The target is cytidine deaminase.

Target sequence: MRNLTQPDLALLAFAREIQANSYSPYSRFRVGAAVYAGGEIFQGVNVENAAYGSTLCAERSALTAAVTAGCTEIDAVAIVGDSESPTVPCGACRQALAEFNPEMRVIMGGCTDEVMVMSLDELLPEAFVRGYLDQDES

Starting minibinder: QRPPENFSMDDWIENVRHIQARYNIRELLARAEEDPGSLSPEERRDVEIFLVARRIFREAFRGNQ

In silico complex, binder last:
């Protein structure tokens, strides 16, 4: 568990701001996300699909926005959902984020003022990451 | 022109949002490095604000090294 900072709250506010744009007619669970990459902020929302395996999570939505803009150096992601406790990213989204920065700061909120801050690798201890393939070859 | 010395976190965020919406920031920063005399006073101010905000945010997000 990491200490909460003012920049964490700021990034979370971007996630909360966009949360209402969620397309979630099936679950009615709205998720907003914001990625901090290269000094810029990119927002995303969950986009549900009737074929539930085709649902796009908010943090992956934000990730794709950042990459599309040419920003792949991701320092932090903020996620907020309609849960009372902090909304934790799902395993597939943790893996997608880990491709870019396995030590990324993850800031998680919900309907209350409770906020949880962890690094991505603390959330994804057995994840398949690029580092397992590339590191220590020298 | 210098950024206001008493910017709150909300002020930094709002300025970054404005700057990000107004410019292709990667192109603006490249021009600031390659030809700083070409920047208008407003562009120069916005670059300074963006770089200060970036330093503040990256230090906070990368803390606990």
């Amino acid at each position: 568990m990491r200490n909460l900072t003012q920049p964490d709250l700021a990034l979370l506010a971007f996630a909360r701001e966009i949360q209402a744009n969620s397309y979630s007619p099936y679950s009615r669970f709205r998720v907003g996300a914001a990625v901090y990459a290269g000094g810029e902020i990119f927002q995303g929302v969950n986009v549900e699909n009737a074929a539930y395996g085709s649902t796009l999570c908010a943090e992956r939505s934000a990730l794709t926005a950042a990459v599309t803009a040419g920003c792949t150096e991701i320092d932090a992601v903020a996620i907020v959902g309609d849960s009372e406790s902090p909304t934790v990213p799902c395993g597939a989204c943790r893996q997608a984020l880990a491709e870019f920065n396995p030590e990324m700061r993850v800031i998680m909120g919900g309907c209350t003022d409770e906020v949880m801050v962890m690094s991505l690798d603390e959330l994804l201890p057995e994840a398949f990451v690029r580092g397992y393939l590339d590191q220590d070859e020298s | 022109q210098r950024p206001p010395e008493n910017f709150s976190m909300d002020d930094w965020i709002e300025n970054v949002r404005h700057i990000q919406a107004r410019y292709n920031i990667r192109e603006l920063l490249a021009r600031a490095e390659e030809d700083p005399g070409s920047l208008s006073p407003e562009e120069r101010r916005d670059v300074e604000i963006f770089l200060v905000a970036r330093r503040i945010f990256r230090e906070a997000f990368r803390g606990n090294q």

All structures and binding changes described here are a computer model's predictions rather than experimental observations.

## Binder position 20

Q: What does Q20M, in the binder's first helix, do to binding?

A: It is predicted to diminish binding greatly. Gln20 lies against the target's Glu40 and hydrogen bonds to the backbone of its Ile41. Methionine touches Ile41 but cannot make that bond, a likely cause of the drop. Although binder Arg26 now reaches Glu40, binder Ile13 loses the target's Phe14, and binder Phe50 loses its Gly39 and Glu40. The starting sequence remains the working design.

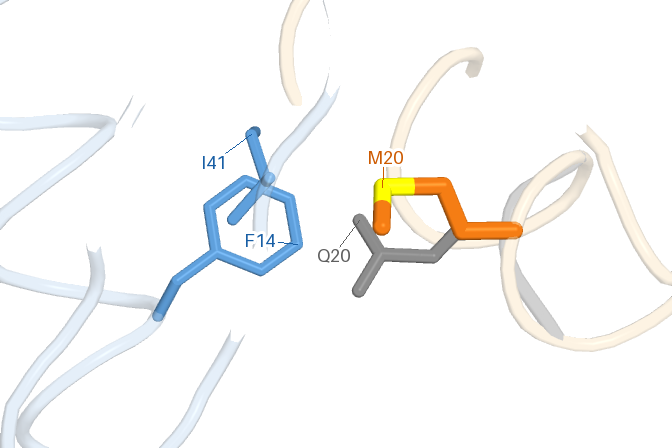
Q20M near target Phe14 and Ile41, with the old binder laid onto the new pose, the old side chain in gray, the new one in orange and target residues in blue. Each close-up shows one of several predicted models, with close polar atoms joined by dashes; the text follows the consensus of the predictions, so the two can differ.

## Binder position 50

Q: How does F50Y, which adds a hydroxyl to a ring in the third helix, fare?

A: Predicted binding is weaker. Phe50 rests on the target's Gly39 and Glu40, whereas tyrosine trades that packing for a hydrogen bond to the Gly39 backbone. Binder Arg26 and Arg54 gain contacts, but binder Gln20 slips off Glu40. The new interactions apparently do not repay the lost packing, and Phe50 stays.

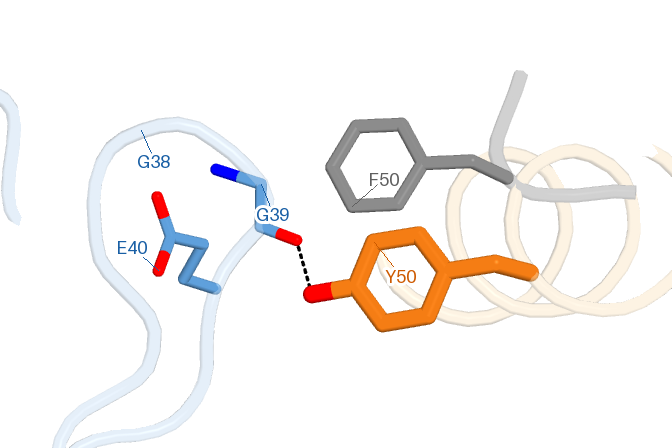
F50Y beside target Gly38, Gly39 and Glu40.

## Binder position 2

Q: What follows from R2K, in the loop at the binder's start?

A: Predicted binding is essentially unchanged. Neither arginine nor lysine makes lasting contact with the target here, and the positive charge is preserved. The working design keeps Arg2.

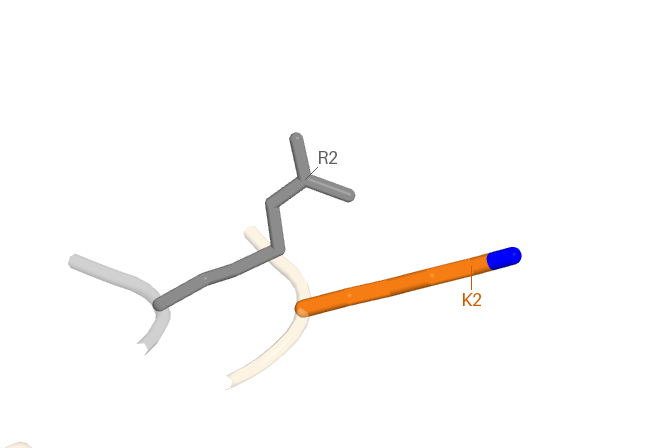
R2K, with the old binder laid onto the new pose and no target residue near enough to draw.

## Binder position 54

Q: What is the effect of the same exchange in the third helix, R54K?

A: The variant is expected to bind about as well as the working design. Arg54 leans on the target's Gly39, and lysine covers both Gly38 and Gly39. Either long, flexible side chain seems able to lie along this loop. The mutation is not carried forward.

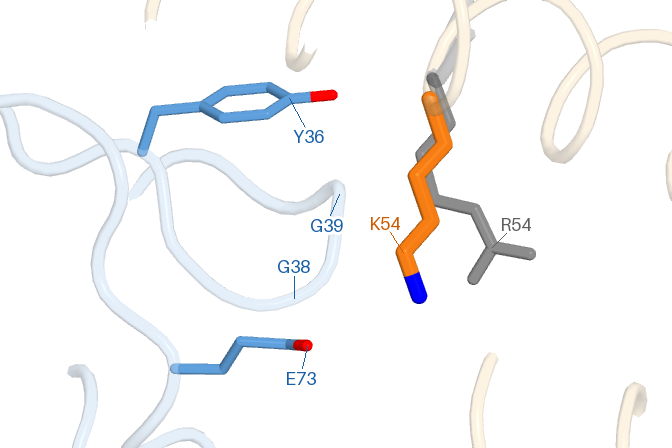
R54K with target Tyr36, Gly38, Gly39 and Glu73.

## Binder position 25

Q: What happens when I25V shortens a side chain in the second helix?

A: The mutation is predicted to improve binding. Isoleucine and valine both sit against the target's Glu40, so the contacts do not explain the gain. Valine may simply fit the space more comfortably while staying nonpolar and branched. I25V enters the working design.

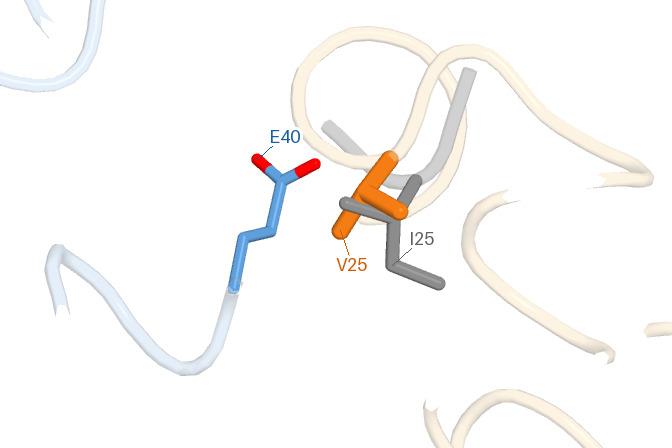
I25V next to target Glu40.

## Binder position 17

Q: How does R17M, in the first helix, compare with the working design?

A: It is expected to be a weaker binder. Binder Arg17 packs against the target's Phe14 and forms a salt bridge with the target's Glu17. Methionine retains Phe14 and adds the target's Ile41, but keeps a long side chain without the charge pairing. These contacts alone do not settle the cause, and the mutation is set aside.

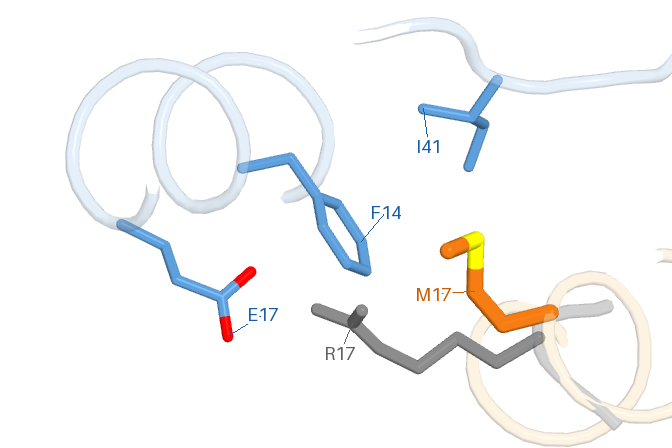
R17M among target Phe14, Glu17 and Ile41.

## Binder position 20, with histidine

Q: Histidine is polar, like glutamine, so what does Q20H do?

A: It is predicted to impair binding severely. His20 still touches the target's Glu40, but the hydrogen bond to its Ile41 backbone disappears. New contacts from binder Val16, Arg54 and Phe57 do not compensate. Methionine and histidine both lose this bond, which suggests that glutamine's reach and amide geometry matter more than polarity alone. Gln20 stays.

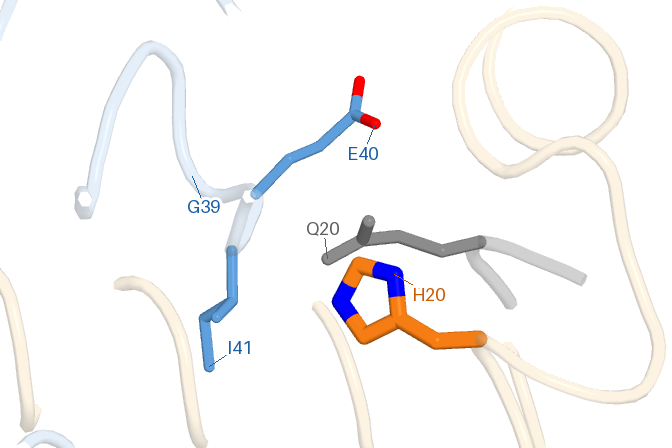
Q20H alongside target Gly39, Glu40 and Ile41.

## Binder position 17, with alanine

Q: What comes of cutting the side chain back to a methyl group with R17A?

A: The mutation is predicted to boost binding. Alanine gives up the salt bridge to the target's Glu17 but still touches its Phe14. Meanwhile, binder Ile13 gains the target's Leu11 and Ile41, and binder Val16 also reaches Ile41.

The salt bridge is therefore dispensable in the model. A plausible reading is that a small residue lets the helix settle against the hydrophobic patch, while methionine offers neither that room nor arginine's charge pairing. R17A joins I25V in the working design.

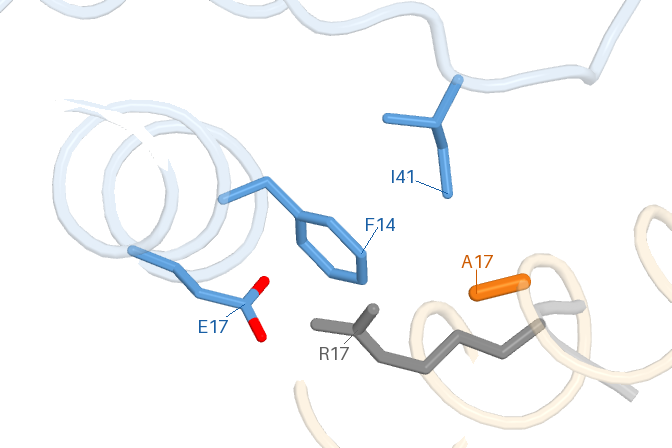
R17A with target Phe14, Glu17 and Ile41.

## Binder position 25, with lysine

Q: What does V25K do by placing a positive charge near the target's Glu40?

A: Predicted binding is far weaker. Val25 packs against Glu40, but with lysine the model finds no reliable placement for the binder, so there are no new contacts to interpret. The site may need a compact nonpolar group, and a nearby opposite charge does not guarantee a salt bridge. Val25 is retained.

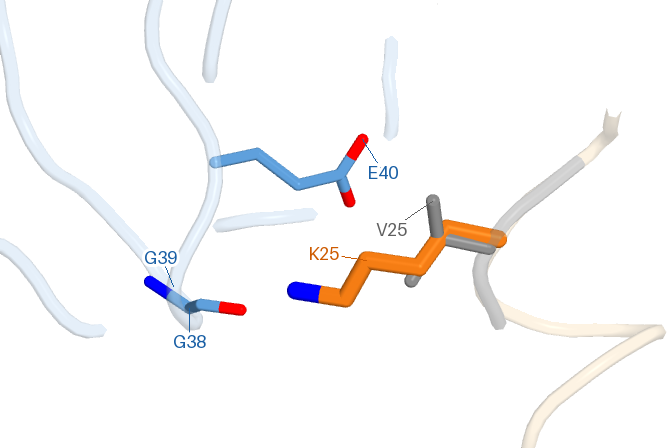
V25K laid onto the earlier design's pose, near target Gly38, Gly39 and Glu40.

## Binder position 61

Q: How does the binder respond to F61A, near the end of its third helix?

A: The variant is expected to be a much weaker binder. Phe61 nestles among the target's Pro7, Leu11, Tyr36, Asp75, Ala76 and Arg105. With alanine, the predicted binding arrangement becomes uncertain. The ring probably acts as an anchor, filling a space that a methyl group cannot. Phe61 stays.

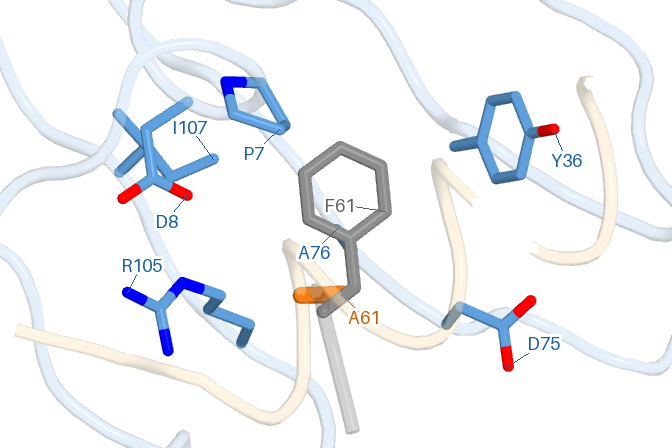
F61A laid onto the earlier design's pose, with target Pro7, Asp8, Tyr36, Asp75, Ala76, Arg105 and Ile107.

## Binder position 13

Q: What does moving a side-chain branch with I13L achieve in the first helix?

A: Predicted binding is stronger. Ile13 already contacts the target's Ala10, Leu11, Phe14 and Ile41, and leucine holds all of these while also reaching its Tyr36. Branching farther from the backbone probably suits this hydrophobic patch, and leucine generally favors helices too. The working design becomes I13L/R17A/I25V.

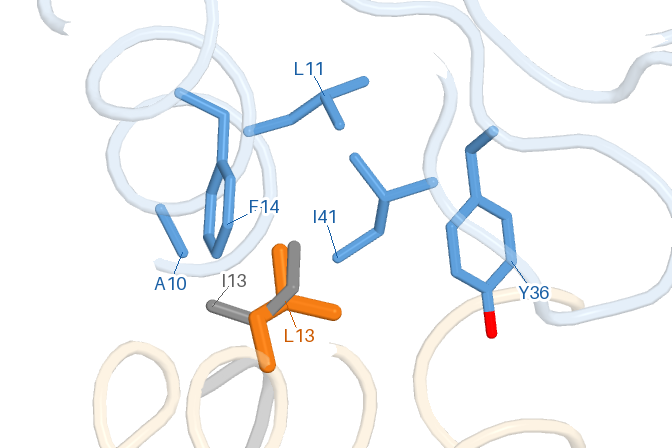
I13L against target Ala10, Leu11, Phe14, Tyr36 and Ile41.

## Binder position 26

Q: What is the result of removing a charge from the second helix with R26Q?

A: The mutation is predicted to leave binding much as it was. In the working design, Arg26 hydrogen bonds to the backbone of the target's Gly70, and glutamine does the same. A neutral polar group appears sufficient for that job. Arg26 is kept.

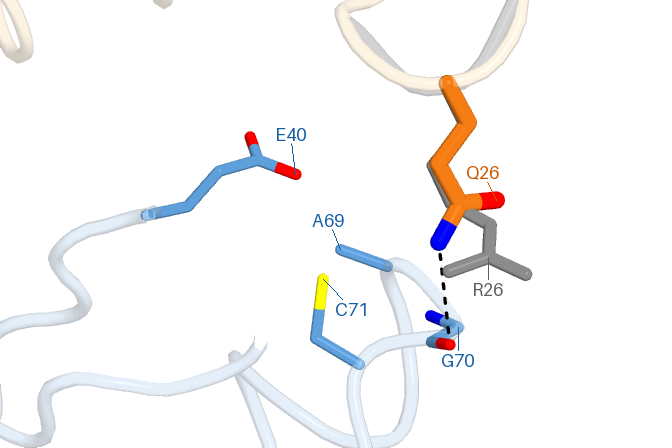
R26Q near target Glu40, Ala69, Gly70 and Cys71.

## Binder position 62

Q: How does R62I, a change from charged to hydrophobic in the third helix, turn out?

A: There is no appreciable change in predicted binding. Arg62 forms a salt bridge with the target's Asp75, whereas isoleucine simply rests against it. Binder Leu13 also loses touch with the target's Tyr36. The salt bridge seems replaceable, perhaps because binder Arg58 also pairs with Asp75 in the working design. Arg62 remains.

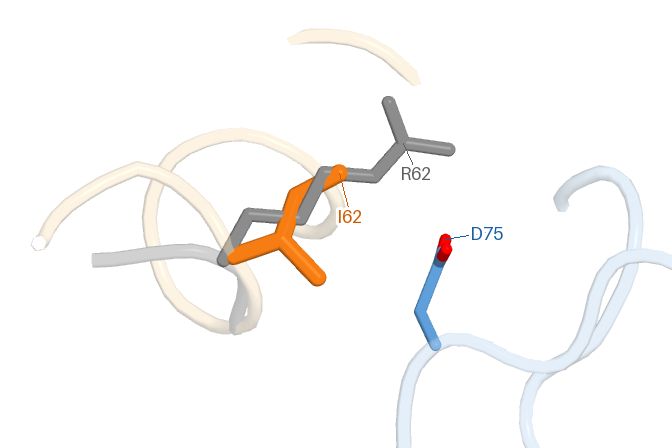
R62I beside target Asp75.

## Binder position 16

Q: What happens when V16N puts an amide in the first helix?

A: It is predicted to diminish binding sharply. Val16 packs against the target's Ile41, and asparagine abandons that contact for a hydrogen bond to the target's Gly39 backbone. As with F50Y, a new bond to Gly39 seems a poor exchange for nonpolar packing. Asparagine is also generally unfavorable within helices. Val16 is retained.

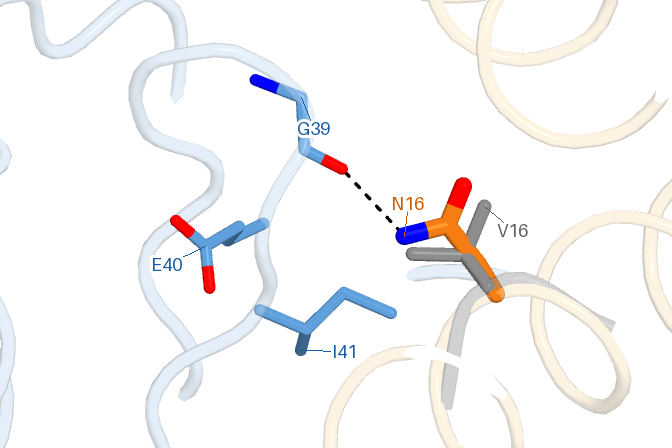
V16N with target Gly39, Glu40 and Ile41.

## Binder position 61, with tryptophan

Q: What does a larger aromatic ring, F61W, do at this site?

A: Predicted binding is much weaker. Tryptophan keeps most of phenylalanine's partners and adds a hydrogen bond to the target's Asp8, but it loses the target's Leu11. The bulkier ring may be unable to sit as deeply. Together with F61A, this suggests a pocket closely matched to phenylalanine, which stays.

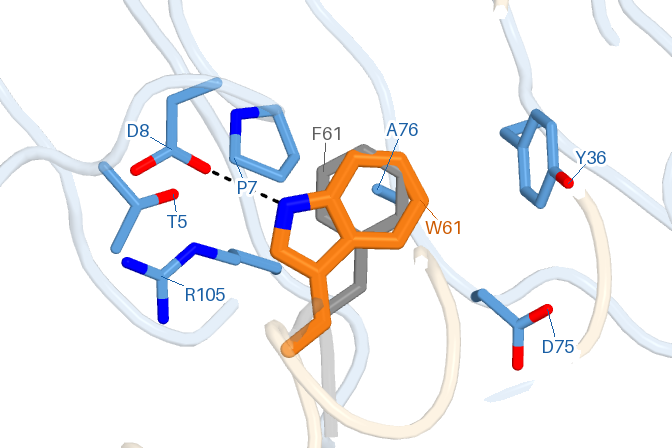
F61W among target Thr5, Pro7, Asp8, Tyr36, Asp75, Ala76 and Arg105.

## Binder position 58

Q: How does R58K, in the third helix, affect binding?

A: The variant is expected to bind about equally well. Arg58 forms salt bridges with the target's Glu73 and Asp75, while lysine pairs only with Asp75. The link to Glu73 apparently adds little. The mutation is not adopted.

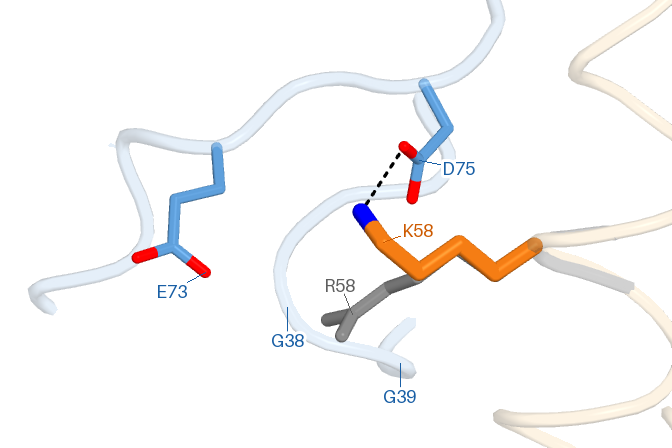
R58K near target Gly38, Gly39, Glu73 and Asp75.

## What the target asks of a binder

The best design overall is I13L/R17A/I25V. It is expected to be a much stronger binder than the starting sequence, and its interface is modelled with confidence.

Final sequence: QRPPENFSMDDWLENVAHIQARYNVRELLARAEEDPGSLSPEERRDVEIFLVARRIFREAFRGNQ

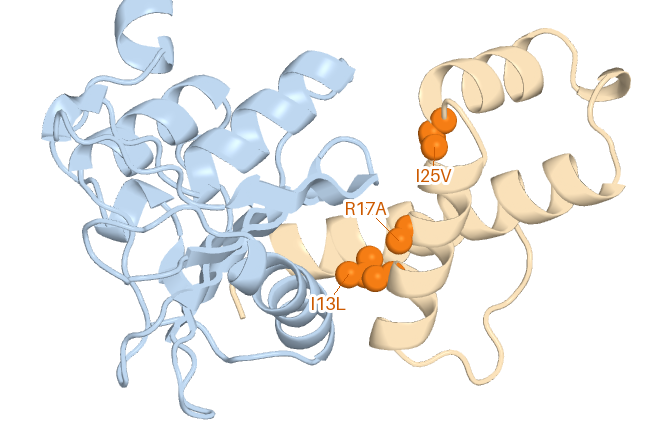
The whole final complex, with the target in pale blue, the binder in pale orange and the side chains that differ from the start as orange spheres.

The predictions favor closely fitted nonpolar packing. On the binder's first helix, that means Leu13 and Val16 over the target patch around Leu11, Phe14 and Ile41, with a small Ala17 beside them. On the third helix, it means Phe61 in the pocket lined by the target's Pro7, Leu11 and Tyr36. Along the target's Gly39 to Ile41, they favor binder Phe50, a compact Val25, and Gln20 with its hydrogen bond to the Ile41 backbone.

The binder's arginines at positions 2, 26, 54, 58 and 62 appear more forgiving, since each tolerates the substitution tried. The predictions argue against shrinking or enlarging Phe61, replacing Gln20, placing methionine at 17 or lysine at 25, and giving up packing at 16 or 50 for a hydrogen bond.